Reading a nanobody interface against a tail protein

The starting design is a 117-residue nanobody modelled against the strands and neighbouring loops of its target, a tail protein. All structures and binding effects here are inferred by computation, not observed in experiments.

Target sequence: MEGEGIMAIEQIPLRAVPAQTVQVTLAGQPVTLYLRQLGGRQYLSASWAGQVLCDTVLMVNRSAILRVPYTGFIGDIAVNDTQGDEAPDYTGWGSRWQLLFNSEA

Starting binder: QLQLVESGGGLVQAGGSMRLSCAASGSIGGYLMGWHRQAPGKQRELVAAILGSVIHYDDSVKGRFTISRDNTKNTVYLQMNSLKVEDTAVYYCARLDIFGRDKDDYWGQGTQVTVSS

Predicted complex (target, then binder):
């Protein structure tokens, strides 16, 4: 284990579809993410190790989503709008909007 | 208060190259560092961004521009190759807090890049 800080930040790959389930390993932690669009807004549910990290949280730009420090989960997830300061729409996943993980968050 | 200082701008002929630097007075690790540009009469637009190993480029500069960072020097670079007249703009460096509670953003004063035909 060497590259300090280099592996702290990852982009979570998403498809530009209205709803999706994504299984990813983030900082060695297998996480299940469920994203869906309701009323033009994207929502996130996340689970890890049999625990619910978040349930149907509105996704907004540049705000930590999970905020669960006492669960033992390391890190947090946030949306980055590469073109402005707007909430994500499913058509822009992987282009205009990125879902990012930071293990040091 | 974090300060960002851009340098390296100037006049260059189309097809030429130029490297911009952005020196930060404090830590840039863990933050999204970006280069934005604003041409006369246009809105400021994101050109390139880097957060850790995650990199994004606007489609108009892909393959021509390269963003990089040196966290030990708190410096971000933009290597611009195959420059076009359309790249003429003031280029701004920014530090954006993506994971924080507040949008704790800092902007440099900008450096002029002028590409002559």

Numbering runs sequentially along each chain, without an antibody scheme. In the binder's CDR3, I98 lies against target R62 and N80, F99 sits among target residues including A78 and L100, and K103 and D105 form salt bridges with target D85 and R62, respectively. In CDR2, L51 and V54 meet target I9, while H56 joins framework L46 against target T82.

Each step changes the reference, meaning the best binder so far, and is compared with it. Changes carry forward only when they improve the prediction.

Problem. Binder I98 rests against target R62 and N80. How does I98M affect the predicted favourability of binding?

Solution. It goes down sharply, and no reliable pose emerges. Methionine is also hydrophobic, so the site may depend on isoleucine's compact, branched shape.

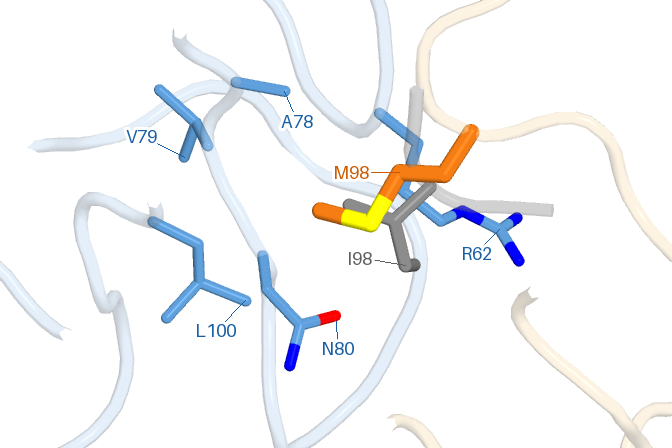
I98M near target R62, N80 and L100, with the old side chain gray, the new one orange and target residues blue. The close-ups each come from a single predicted structure, whose polar contacts are dashed; the text goes by what most predictions agree on, which may be fewer bonds.

Problem. Binder K103 leans on target R62 and pairs with target D85. Is K103E a good idea or a bad one for binding?

Solution. A bad idea: predicted binding drops steeply, with no dependable placement. Reversing the charge probably turns attraction to target D85 into repulsion.

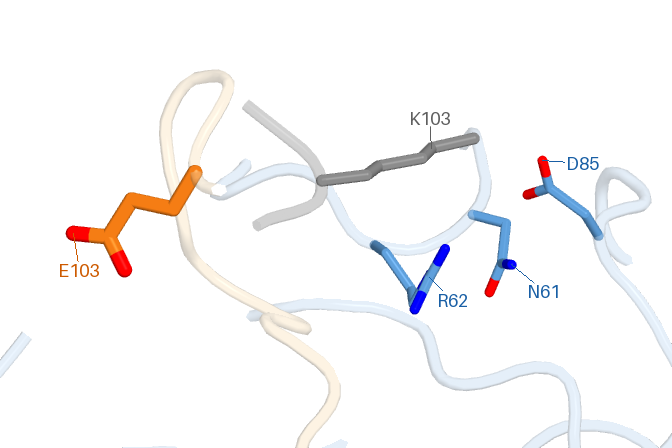
K103E overlaid on the earlier pose, with target N61, R62 and D85.

Problem. Binder F99 contacts target D76, I77, A78, L100, F101, N102 and A105. Classify binding after F99I as increased, decreased or unchanged.

Solution. Greatly decreased in the prediction, with the pose unresolved. A shorter, branched side chain probably cannot cover the surface that the flat ring spans.

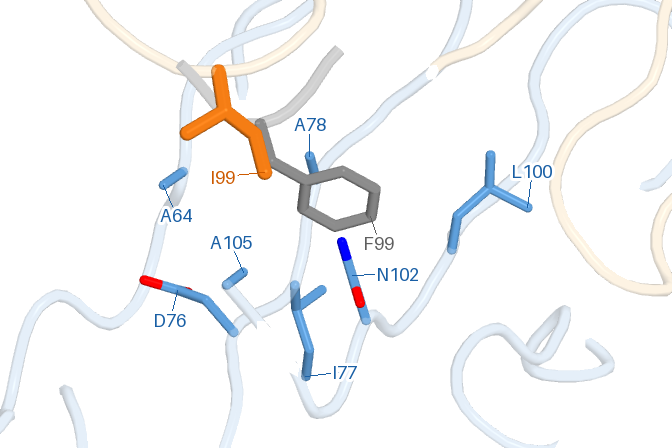
F99I overlaid on the earlier pose, with target D76, A78 and L100.

Problem. Does F99M, replacing the same ring beside target A78 and L100, push affinity up or down?

Solution. Predicted affinity goes far down, and no convincing complex forms. Methionine offers reach, but its flexible chain seems a poor substitute for a broad, rigid ring.

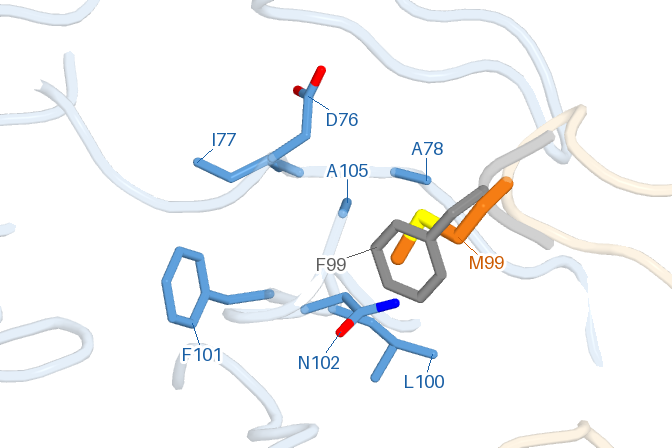
F99M with target I77, A78, L100 and F101.

Problem. Binder G30, in CDR1, has no consistent target contact. Is the binder worse than the reference after G30Q?

Solution. Yes, it is predicted to bind worse, and its placement becomes uncertain. The contacts do not explain this loss.

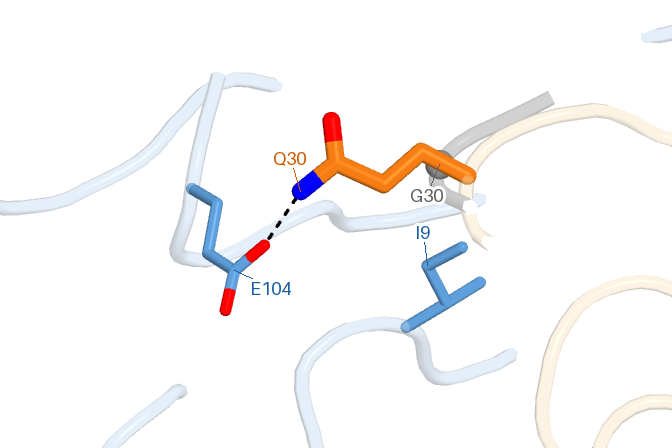
G30Q with target I9 and E104.

Problem. Binder L51 rests on target I9, D97 grazes target R62, and G100 skims target R62, S63 and A64. Is L51D/D97G/G100N an improvement over the reference?

Solution. No, it is a large predicted setback, with no trustworthy pose. Placing a charge beside hydrophobic target I9 could be costly, as could altering CDR3 flexibility, but the effects cannot be separated.

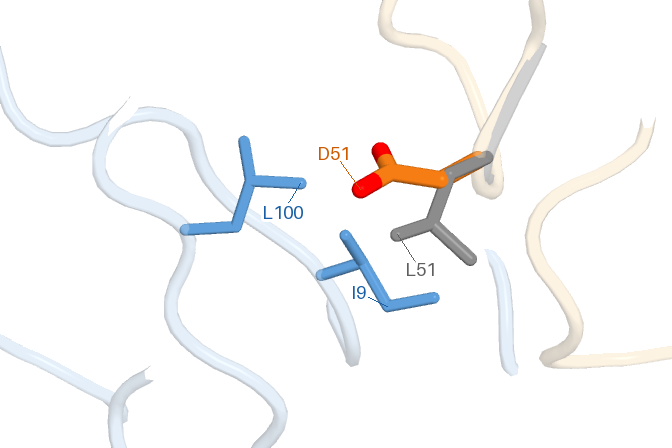
L51D overlaid on the earlier pose, with target I9 and L100.

Problem. Binder L32, in CDR1, only brushes target N80. What does L32T do to the favourability of binding?

Solution. It goes down in the model, and the pose is unsettled. So faint an original contact offers little explanation.

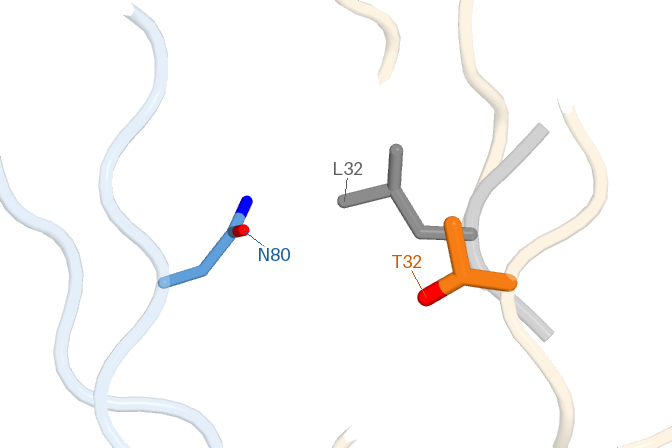
L32T with target N80.

Problem. Binder L51 sits against target I9 from CDR2. Good idea or bad idea: L51F?

Solution. A good idea, as predicted affinity rises, and this variant becomes the reference. F51 keeps the contact with target I9 and also reaches target L100. The larger ring plausibly bridges these hydrophobic strand residues.

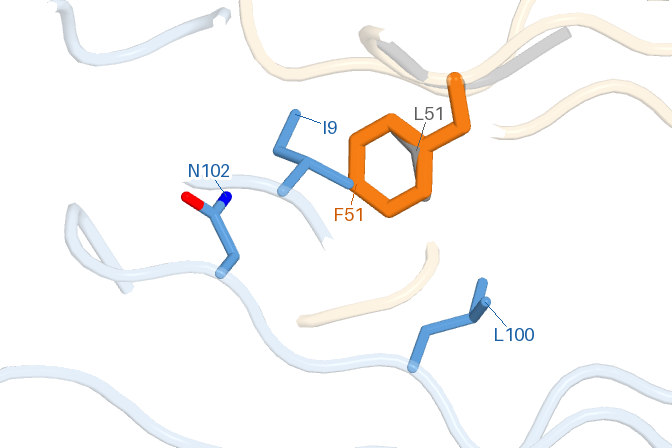
L51F with target I9, L100 and N102.

Problem. Return to binder I98, beside target R62 and N80. Does I98Y leave binding increased, decreased or unchanged?

Solution. Predicted binding is much decreased, with no well-defined complex. Tyrosine may be too bulky here, which fits the shape preference suggested by methionine.

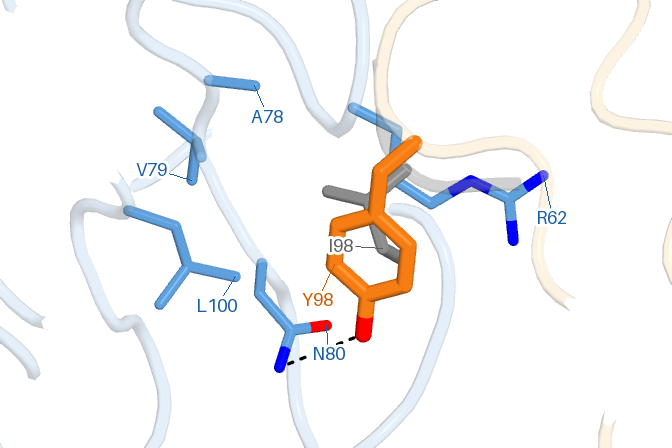
I98Y with target R62, V79 and N80.

Problem. Binder F51 spans target I9 and L100. Which way would you expect F51R to move affinity?

Solution. Down, by a wide computed margin, and the binder finds no secure position. Arginine probably pays to shed water beside hydrophobic side chains that cannot offset its charge.

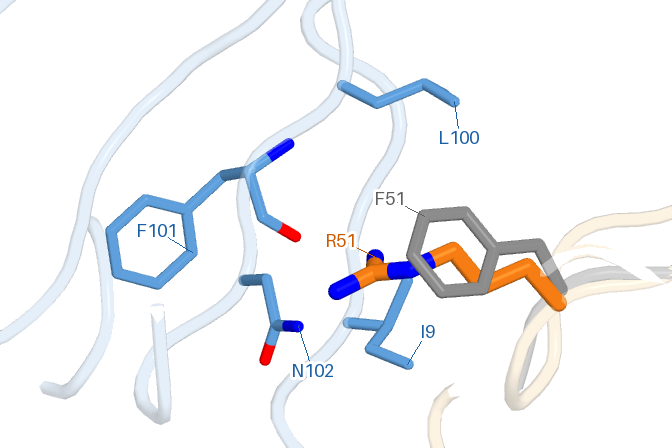
F51R overlaid on the earlier pose, with target I9 and L100.

Problem. F99Y adds a hydroxyl to the binder ring lying against target I77, A78 and L100. Does this variant bind worse than the reference?

Solution. Yes, far worse by prediction, and without a reliable pose. The site may lack either room or a hydrogen-bond partner for the hydroxyl.

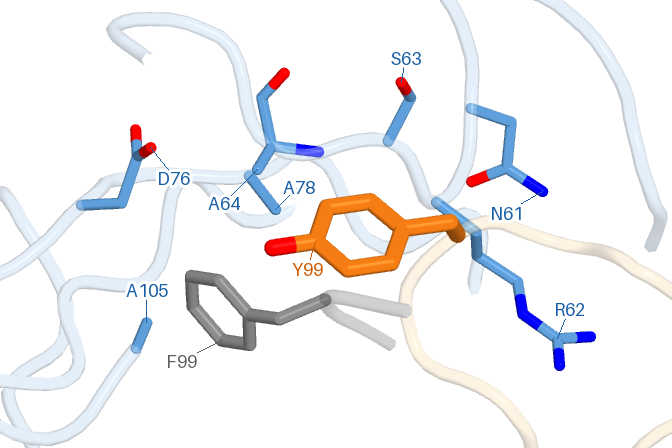
F99Y overlaid on the earlier pose, with target A64, D76 and A78.

Problem. Binder V54, in CDR2, contacts target I9, E10 and Q11. Does V54L improve on the reference?

Solution. No, modelled binding weakens. L54 retains only target Q11, and elsewhere the backbone hydrogen bond between binder D97 and target R62 disappears. The longer side chain may fit this strand less well and shift the binder.

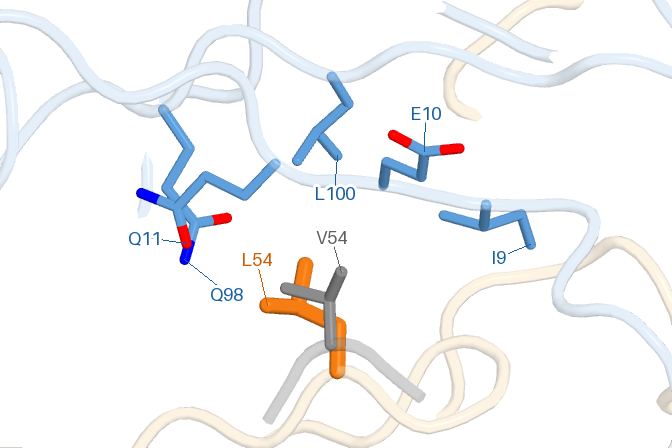
V54L with target I9, E10 and Q11.

Problem. Binder L32 still makes glancing contact with target N80. How is the favourability of binding affected by L32S?

Solution. It is essentially unaffected in the prediction, so the reference keeps leucine. S32 has no lasting target contact, and binder D97 loses its backbone hydrogen bond to target R62. The contacts do not reveal why serine is tolerated when threonine, tried on an earlier reference, is not.

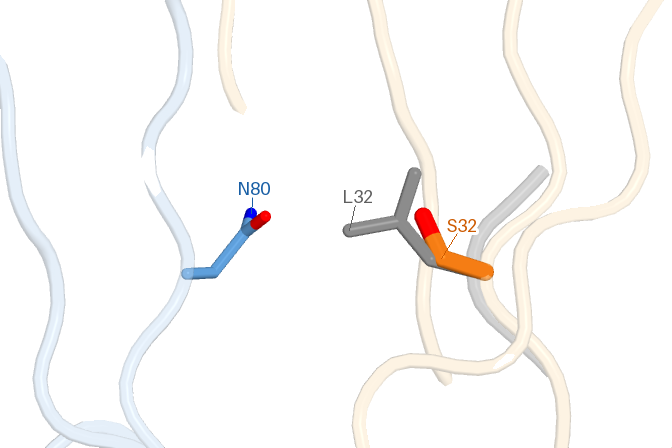
L32S with target N80.

Problem. Binder G52, in CDR2, lightly touches target I9. Is G52F a good or a bad idea?

Solution. A bad one: computed binding falls heavily and no clear pose remains. A ring may crowd this spot, or the loop may need glycine's backbone freedom.

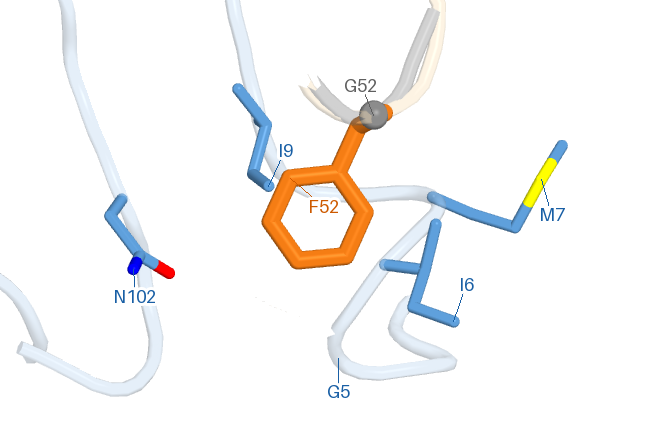
G52F overlaid on the earlier pose, with target M7, I9 and N102.

Problem. I98A shortens the binder side chain that meets target R62 and N80. Classify its effect on binding.

Solution. Strongly decreased, according to the model, with placement uncertain. Alanine probably leaves a gap. Since smaller, larger and more flexible replacements all lose, isoleucine appears closely matched to the site.

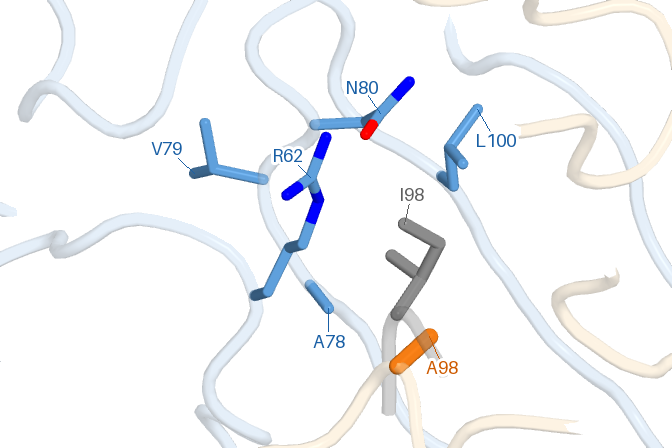
I98A with target R62, A78 and N80.

Problem. Binder G29, in CDR1, makes no regular contact with the target. In your view, does G29S push affinity up or down?

Solution. Up, in the prediction, so S29 joins F51 in the reference. Serine just grazes target M7, which hardly explains the gain. It may also restrain a flexible loop.

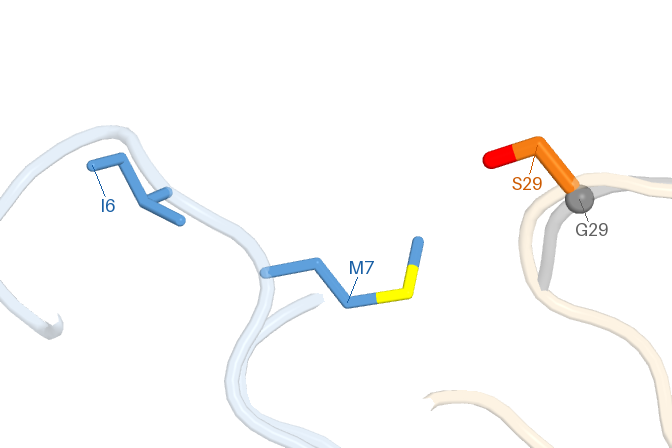
G29S with target I6 and M7.

Problem. Binder D97 has a backbone hydrogen bond to target R62, F99 occupies the patch around target A78 and L100, and K103 contacts target R62 and D85. Is the binder worse after D97E/F99V/K103E?

Solution. Yes, it is predicted to be much worse, with no credible pose. K103E alone is damaging in an earlier step, and valine probably shares isoleucine's shortcomings at position 99. The contribution of D97E is unknown.

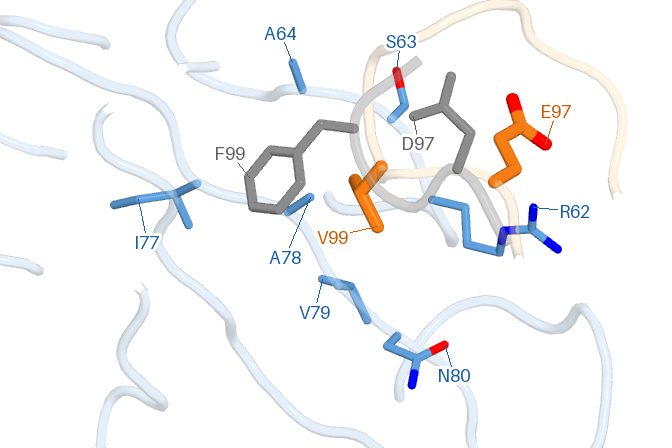
F99V and D97E overlaid on the earlier pose, with target R62, I77 and A78.

Problem. Binder G30 now brushes target M7 and N102, L32 grazes target N80, and K103 lies on target R62 while pairing with target D85. Is G30K/L32F/K103R an improvement?

Solution. Yes, predicted binding improves, and all three changes enter the reference. K30 lies against target M7 and E104, forming a salt bridge with the latter. F32 covers target N80 and L100. R103 preserves lysine's contacts and adds a hydrogen bond to the backbone of target N61, although its charge sits near the positive target R62. Added charge pairing, packing and hydrogen bonding could each help, but no single change can take the credit.

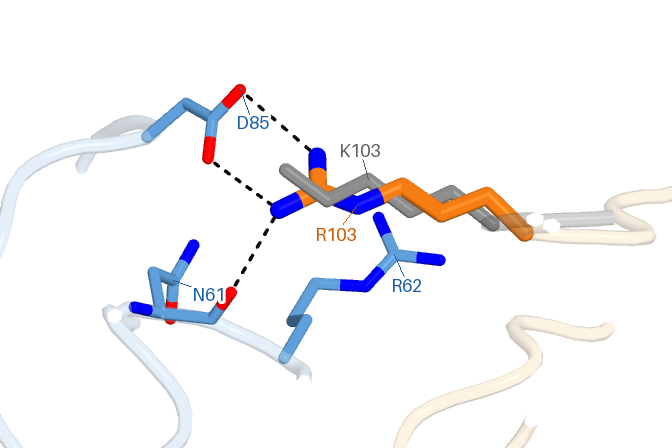
K103R with target N61, R62 and D85.

Problem. Binder K30 contacts target M7 and E104, D97 has its backbone hydrogen bond to target R62, and F99 sits against target A78, L100 and their neighbours. How does K30S/D97R/F99G affect the favourability of binding?

Solution. It goes far down in the computation, leaving no dependable pose. The changes remove a salt-bridging side chain, put positive charge near target R62 and delete the ring. Earlier steps make the ring a likely cause, though this one does not isolate it.

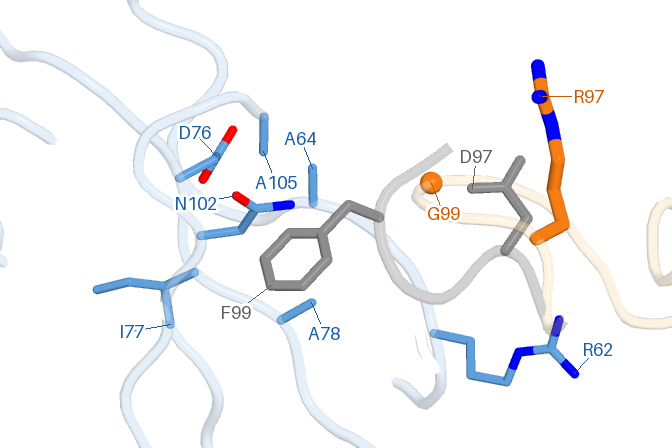
F99G and D97R overlaid on the earlier pose, with target R62, D76 and A78.

The best design in the series carries G29S/G30K/L32F/L51F/K103R. It has a confidently modelled interface and is predicted to bind far better than the start.

Final binder: QLQLVESGGGLVQAGGSMRLSCAASGSISKYFMGWHRQAPGKQRELVAAIFGSVIHYDDSVKGRFTISRDNTKNTVYLQMNSLKVEDTAVYYCARLDIFGRDRDDYWGQGTQVTVSS

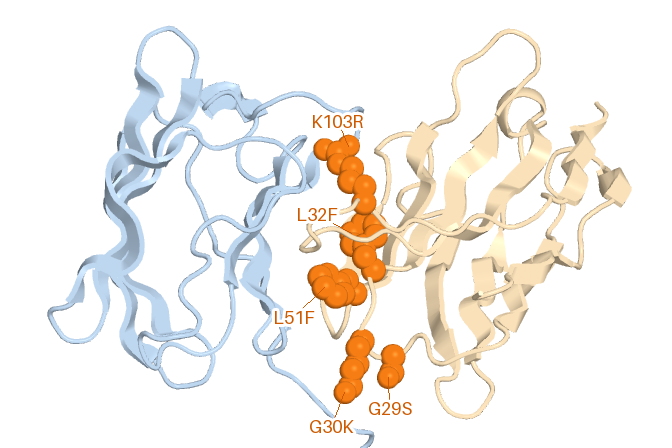
The whole final complex, with the target pale blue, the binder pale orange and side chains that differ from the start as orange spheres.

Against this target, the predictions favour a closely fitted hydrophobic pair in CDR3: isoleucine at 98 against target R62 and N80, and phenylalanine at 99 against the patch around target A78 and L100. In CDR2, they favour phenylalanine at 51 across target I9 and L100, glycine at 52, and compact valine at 54. Binder L46 and H56 meet target T82, and binder D105 pairs with target R62, but these positions are untested.

Around that core, the predictions favour a positive side chain at binder 103 facing target D85, and serine over glycine at 29. Binder K30 near target E104, F32 over target N80 and L100, and arginine in place of lysine at 103 are supported only as a group. The predictions argue against reshaping binder 98 or 99 even conservatively, placing a charge at 51, adding bulk at 52 or 54, or putting an acid at 103.